User: What chemical problem does this site pose?

Reply: The target, a DUF4333 domain-containing protein from Microlunatus, presents greasy side chains among loops, exposed backbone and positive charges. A binder must cover the former while accommodating the polar groups. All structures and binding effects here are computed, not measured.

User: Here are the sequences.

Target: MNTAVMNAADQPVIAWPKITATLGTGAEQTVEGTLVINGVPHRCRAASTDLLRTGMIAKCTATAIMLGRPVRVEVIEAVQTDDRAPSQSWTLAVRPDGIVQELDSRGRIVGTGDDLLSIEGPCRGCGISTPVTSTRCTSCGTAEPLAVAADQQR

Starting minibinder: SDKAYRKSLKKIWKILKKELKERYRKVYKRKMKKGASKKILEELAKLKKLMSKDFSKIEKELDDDDVTNEELEELAHKKYSKLNKKVNDLEQ

Structure prediction before any mutation:
Amino acid sequence: MNTAVMNAADQPVIAWPKITATLGTGAEQTVEGTLVINGVPHRCRAASTDLLRTGMIAKCTATAIMLGRPVRVEVIEAVQTDDRAPSQSWTLAVRPDGIVQELDSRGRIVGTGDDLLSIEGPCRGCGISTPVTSTRCTSCGTAEPLAVAADQQR
Amino acid sequence: SDKAYRKSLKKIWKILKKELKERYRKVYKRKMKKGASKKILEELAKLKKLMSKDFSKIEKELDDDDVTNEELEELAHKKYSKLNKKVNDLEQ
């Protein structure tokens, strides 16, 4: 279905719902972050930054699928005490097909000529590479196979 | 292009309104089934009234040609996020 993406190519990616992904410090060998979707925080925790980012992208992809269009995500990296890196931010489009693209200050897609691939990560149930668009692992049946939720209670 | 952007905002609103209303209904049913306290039921009633008021405000602004898309996004984000957080808190 080649949808209204043609009009979206001439337009900024819609800034609503507002989504902010903040990557912060971990306690030991883990990394933590918070994904705020439309004012609701979702705490996230993973064994690595790559797993954390992929899990956050999976949740943003689910939102994009629900809306049938790309969503704008502001990524904010907090200062790490052991690295002392300055705070940085990026603005990304997360598409319903699991492709992630950087946005400029006007909300338009940056970059040309790159072959873009859907983001994938290891299923939390069986480790098989799974696209961020999956709500269930096709190999082991695990629901939300890339989820990185950090909560102890629902 | 401003018109196309506004059409997209209206489509997003329709989906988000439906989602929040359904989540509210599920929370309401769950609290009633568990015998929620009088305080909780009063909070649910206040939230339903606030949702109705804020939904009407957002819809009025969506149809107002004098409201810019930027103003509309800020209004819609502010009001929806507050409602969304309140429903989420009650889902606990």
């Amino acid at each position: 279905m080649n949808t209204a993406v043609m009009n979206a190519a001439d337009q900024p990616v819609i800034a609503w719902p507002k989504i902010t992904a903040t990557l912060g410090t971990g306690a030991e060998q883990t990394v933590e972050g918070t994904l705020v979707i439309n004012g609701v925080p979702h705490r996230c925790r993973a064994a690595s930054t790559d797993l954390l980012r992929t899990g956050m992208i999976a949740k943003c992809t689910a939102t994009a699928i629900m809306l049938g269009r790309p969503v704008r995500v502001e990524v904010i990296e907090a200062v790490q005490t052991d690295d002392r890196a300055p705070s940085q931010s990026w603005t990304l489009a997360v598409r319903p097909d699991g492709i992630v693209q950087e946005l400029d200050s006007r909300g338009r897609i940056v970059g040309t000529g790159d072959d873009l691939l859907s983001i994938e990560g290891p299923c939390r149930g069986c480790g098989i590479s799974t696209p961020v668009t999956s709500t269930r692992c096709t190999s082991c049946g695990t629901a939300e196979p890339l989820a990185v939720a950090a909560d102890q209670q629902r | 292009s401003d018109k196309a952007y506004r059409k997209s905002l209206k489509k997003i609103w329709k989906i988000l309104k439906k989602e929040l209303k359904e989540r509210y209904r599920k929370v309401y049913k769950r609290k009633m089934k568990k015998g929620a306290s009088k305080k909780i039921l009063e909070e649910l009633a206040k939230l339903k009234k606030l949702m109705s008021k804020d939904f009407s405000k957002i819809e009025k602004e969506l149809d107002d040609d004098d409201v810019t898309n930027e103003e509309l996004e800020e209004l819609a984000h502010k009001k929806y996020s507050k409602l969304n957080k309140k429903v989420n808190d009650l889902e606990q």

How do they meet?

Reply: The binder's first helix lies against target I14, W16, L67 and R69, and its third against target A15, W16, K18, N38 and V40. Each candidate alters the current lead, initially this design, and is compared with it.

User: What does S to L at position 81 do?

Reply: Predicted affinity is much lower, with no reliable pose. Binder S81 hydrogen-bonds to the backbone of target N38; leucine cannot, and may be too bulky there.

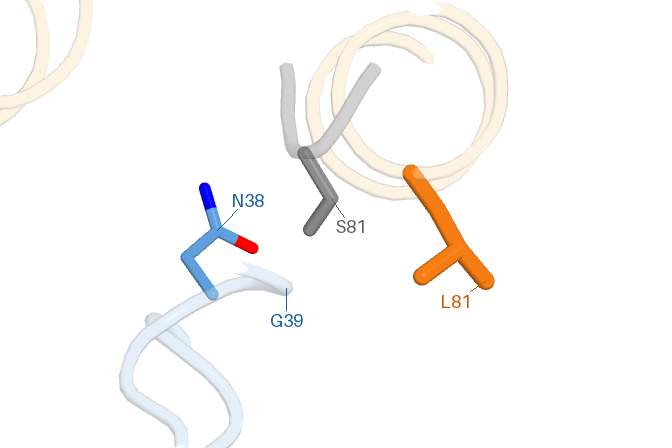
S to L at position 81 near target N38 and G39, with the old side chain gray, the new orange and target residues blue. Only one of the repeated predictions is pictured each time, with dashes for its possible hydrogen bonds; the text follows the consensus of the predictions, so the two can differ.

User: And W to Y at position 13 with A to K at position 76?

Reply: This candidate is predicted to bind far more weakly and has no dependable placement. Both original residues touch target W16. Lysine may crowd that ring, but the replacements are not separated.

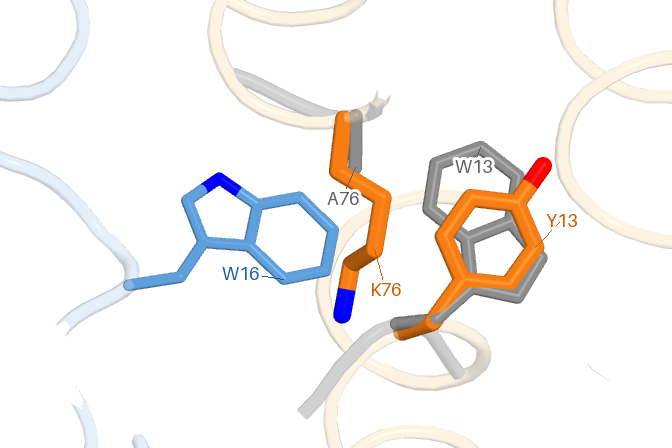
Replacements at positions 13 and 76 near target W16, overlaid on the earlier pose.

User: S to D at position 8 with N to Y at position 84?

Reply: The predicted effect is strongly negative. Position 8 loses its hydrogen bond to target R69, and position 84 its bond to the target's N38 backbone. Binder L16, Y80 and S81 also lose contacts, suggesting wider disruption.

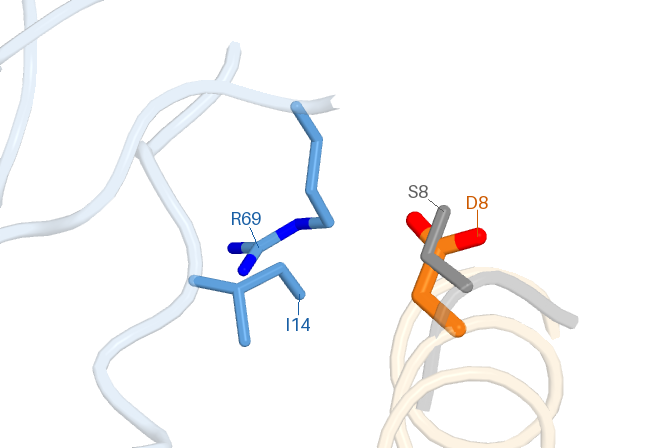
S to D at position 8 near target I14 and R69.

User: K to D at position 11?

Reply: Predicted affinity is higher, making this the current lead. The lysine has no lasting target contact, whereas aspartate forms a salt bridge with target R69. Reversing the charge plausibly turns repulsion into attraction.

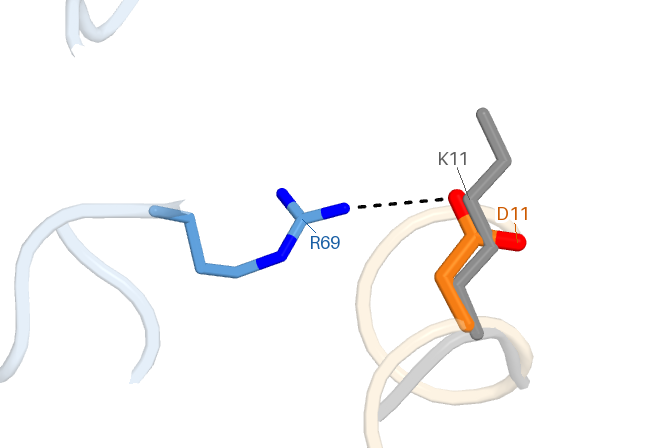
K to D at position 11 near target R69.

User: S to Y at position 8 with Y to F at position 80?

Reply: Much weaker binding is predicted. Binder Y8 rests on target I14 and R69 without serine's hydrogen bond, while F80 keeps tyrosine's contacts. Binder E73 loses its bond to the target's A15 backbone, perhaps because the new ring at position 8 shifts the fit.

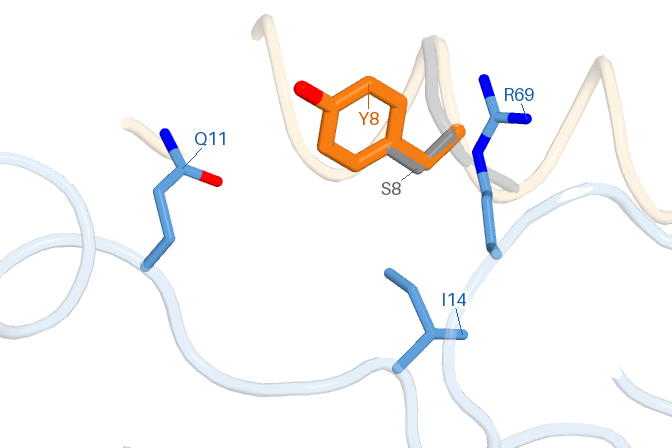
S to Y at position 8 near target Q11, I14 and R69.

User: D to W at position 11 with E to V at position 19?

Reply: Predicted affinity falls sharply, and no trustworthy pose emerges. The pair removes the aspartate bridging to target R69 and the glutamate lying against target M66; either could matter.

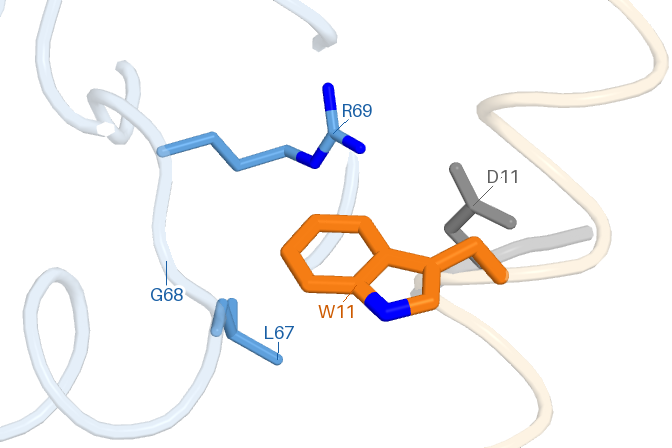
D to W at position 11 near target L67, G68 and R69, overlaid on the earlier pose.

User: What about E to F at position 19 alone?

Reply: It is predicted to bind much more weakly. Both side chains touch target M66, so the contacts do not explain the drop.

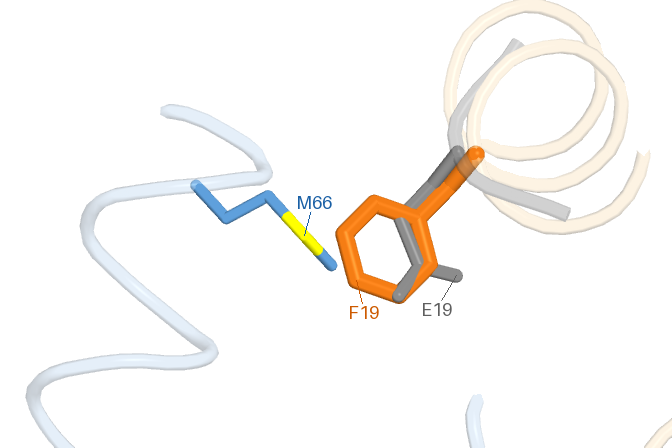
E to F at position 19 near target M66.

User: D to W at position 11 with W to M at position 13?

Reply: Predicted affinity is lower. Binder M13 still meets target W16, while W11 leans on target R69 without pairing charges. The missing salt bridge is a plausible cost, though methionine may contribute.

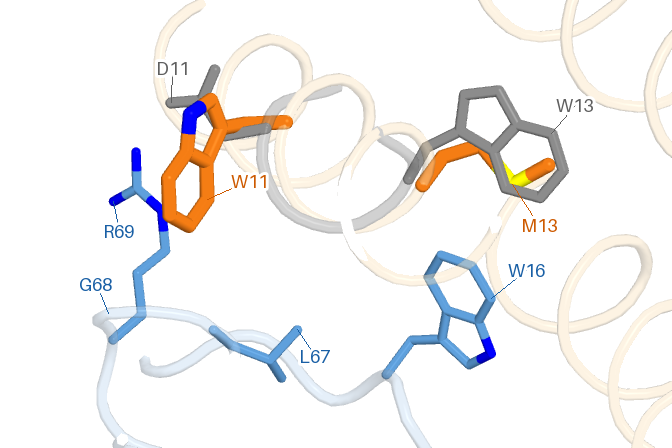
Replacements at positions 11 and 13 near target W16, L67, G68 and R69.

User: Y to F at position 80 with K to R at position 85?

Reply: The candidate is predicted to bind more tightly, and both replacements join the current lead. Binder F80 stays against target W16 and N38, and R85 reaches target P41, where lysine only grazes G39 and V40. Binder L16 gains target P17, although S81 loses its backbone hydrogen bond. Neither replacement earns sole credit, but F80's presence here points to Y8 as the likelier cause of the earlier drop.

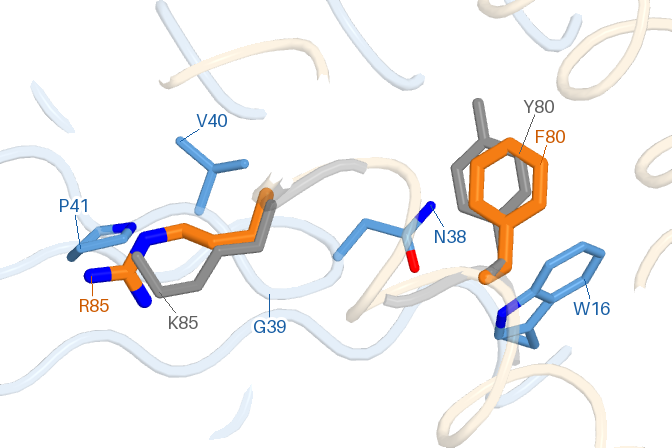
Replacements at positions 80 and 85 near target W16, N38, G39, V40 and P41.

User: I to V at position 12 with K to I at position 79?

Reply: Predicted affinity is essentially unchanged, so the current lead stays. Valine retains isoleucine's contacts with target I14, W16, L67 and R69, and neither residue at binder position 79 steadily touches the target.

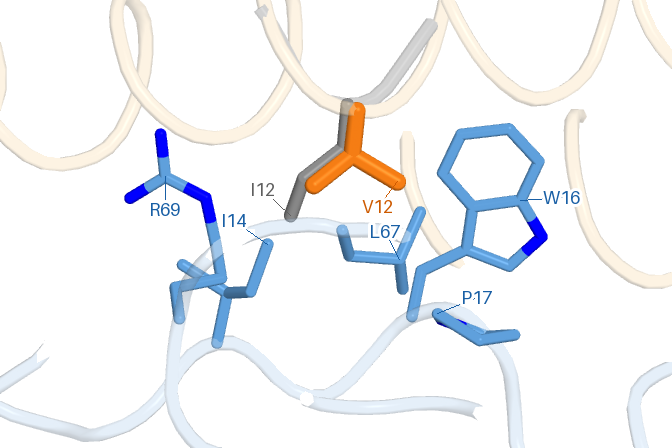
I to V at position 12 near target I14, W16, P17, L67 and R69.

User: W to Y at position 13 with L to Q at position 16?

Reply: The predicted effect is negative. Binder Y13 and Q16 still touch target W16, but glutamine gives up target P17 and L67 while hydrogen-bonding to N38. That bond may not repay the lost nonpolar contact, and binder F80, R85 and N88 lose contacts too.

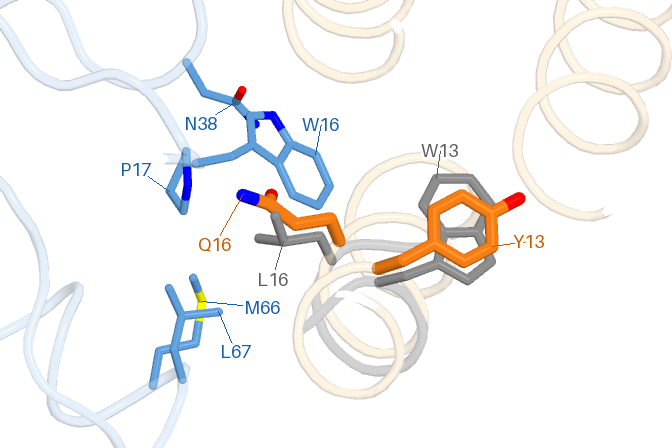
Replacements at positions 13 and 16 near target W16, P17, N38, M66 and L67.

User: A to T at position 4 with H to Q at position 77?

Reply: This pair is predicted to bind more weakly. Position 4 only brushes target Q11 either way. Glutamine keeps histidine's contact with target K18 and adds hydrogen bonds to target W16 and the K18 backbone, while binder I12 loses target L67. Extra hydrogen bonds do not guarantee a better prediction.

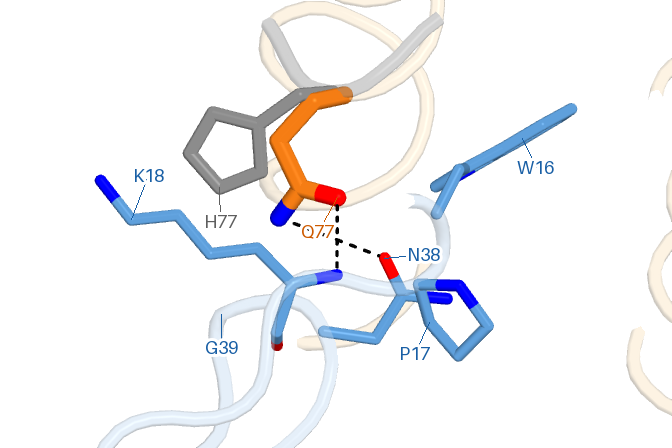
H to Q at position 77 near target W16, P17, K18, N38 and G39.

User: L to M at position 16 with E to M at position 19?

Reply: Predicted affinity is far lower. Binder M16 adds target N38 to leucine's contacts and M19 moves closer against target M66, while binder L9 loses target W16. This explains little, but every nonpolar replacement of binder E19 accompanies a large drop, hinting that its charge matters.

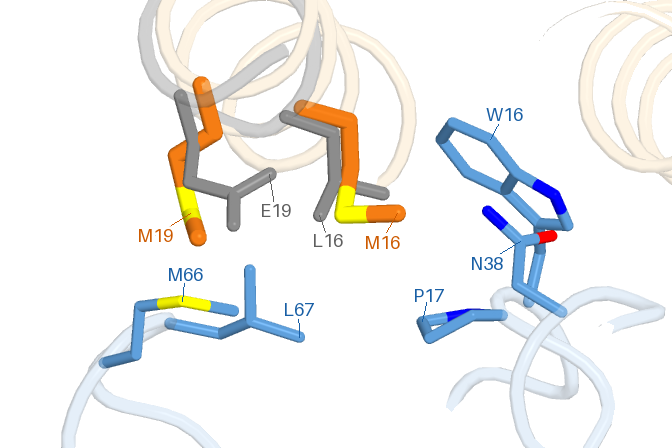
Replacements at positions 16 and 19 near target W16, P17, N38, M66 and L67.

User: A to L at position 76?

Reply: The predicted effect is severely negative, leaving no credible pose. Alanine sits directly against target W16, and the results with both leucine and lysine suggest room for only a small side chain.

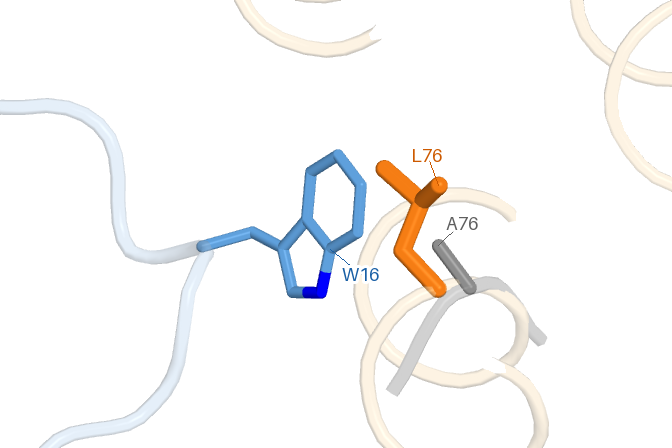
A to L at position 76 near target W16, overlaid on the earlier pose.

User: A to E at position 4?

Reply: The predicted effect is neutral, and it is not kept. Either residue only skims target Q11, at the interface's edge.

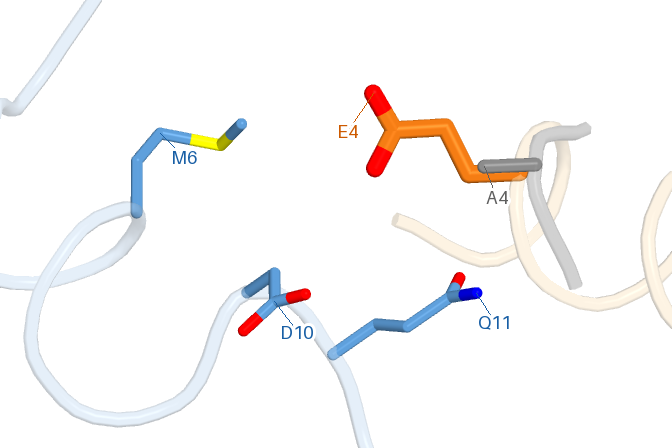
A to E at position 4 near target M6, D10 and Q11.

User: R to F at position 85?

Reply: Predicted affinity is about the same, so arginine stays. Both rest on target P41, suggesting that reach matters more than charge.

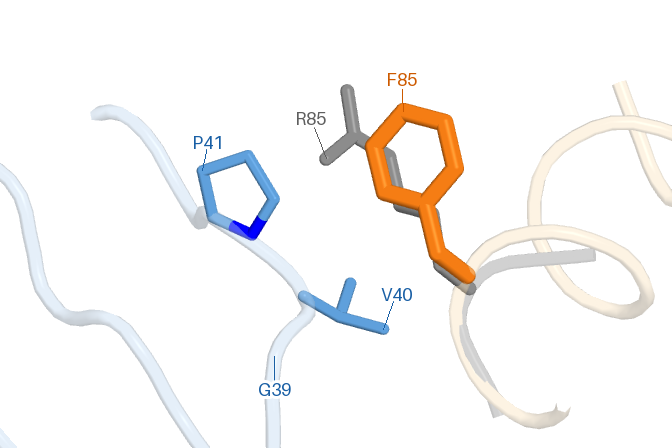
R to F at position 85 near target G39, V40 and P41.

User: I to M at position 15 with R to P at position 85?

Reply: Binding is predicted to be much weaker. Methionine loosens isoleucine's contact with target M66 and L67. Proline touches target V40 instead of P41, and binder N88 loses V40. Proline may distort the helix, though its share is not isolated.

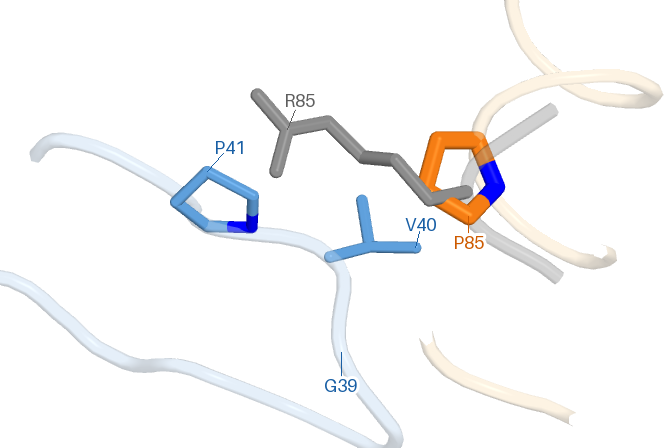
R to P at position 85 near target G39, V40 and P41.

User: S to G at position 8 with H to D at position 77?

Reply: This candidate is predicted to bind more tightly and becomes the current lead. Glycine loses the hydrogen bond to target R69 and only grazes I14, which binder L9 now contacts. Aspartate, like histidine, lies against target K18. Extra room and complementary charge could each help, although no salt bridge appears at position 77.

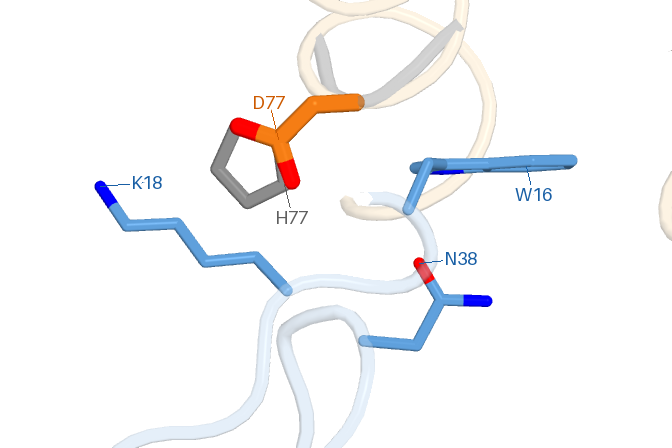
H to D at position 77 near target W16, K18 and N38.

User: Which design is best overall?

Reply: The one combining G8, D11, D77, F80 and R85, which has a confidently modelled interface and is predicted to bind far more tightly than the start.

Final sequence: SDKAYRKGLKDIWKILKKELKERYRKVYKRKMKKGASKKILEELAKLKKLMSKDFSKIEKELDDDDVTNEELEELADKKFSKLNRKVNDLEQ

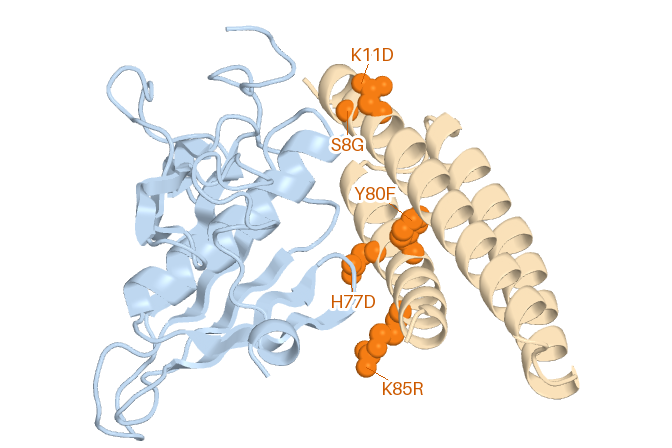
The final complex, with the target pale blue, the binder pale orange and side chains differing from the start as orange spheres.

User: What does this target want from a binder?

Reply: The predictions favor nonpolar cover around target W16 and nearby I14 and L67, supplied by binder L9, I12, W13, I15, L16 and F80, with a small alanine at position 76. Binder Y5, E73 and N84 hydrogen-bond to the target's backbone. Aspartate at position 11 suits target R69, and a large side chain at position 85 reaches target P41. Glycine at position 8 and aspartate at position 77 are favored as a pair.

The predictions argue against bulk at binder positions 76 and 81 and against nonpolar replacements for E19. On less certain evidence from paired replacements, they also discourage larger side chains at position 8, glutamine at 16, tyrosine at 84 and proline at 85.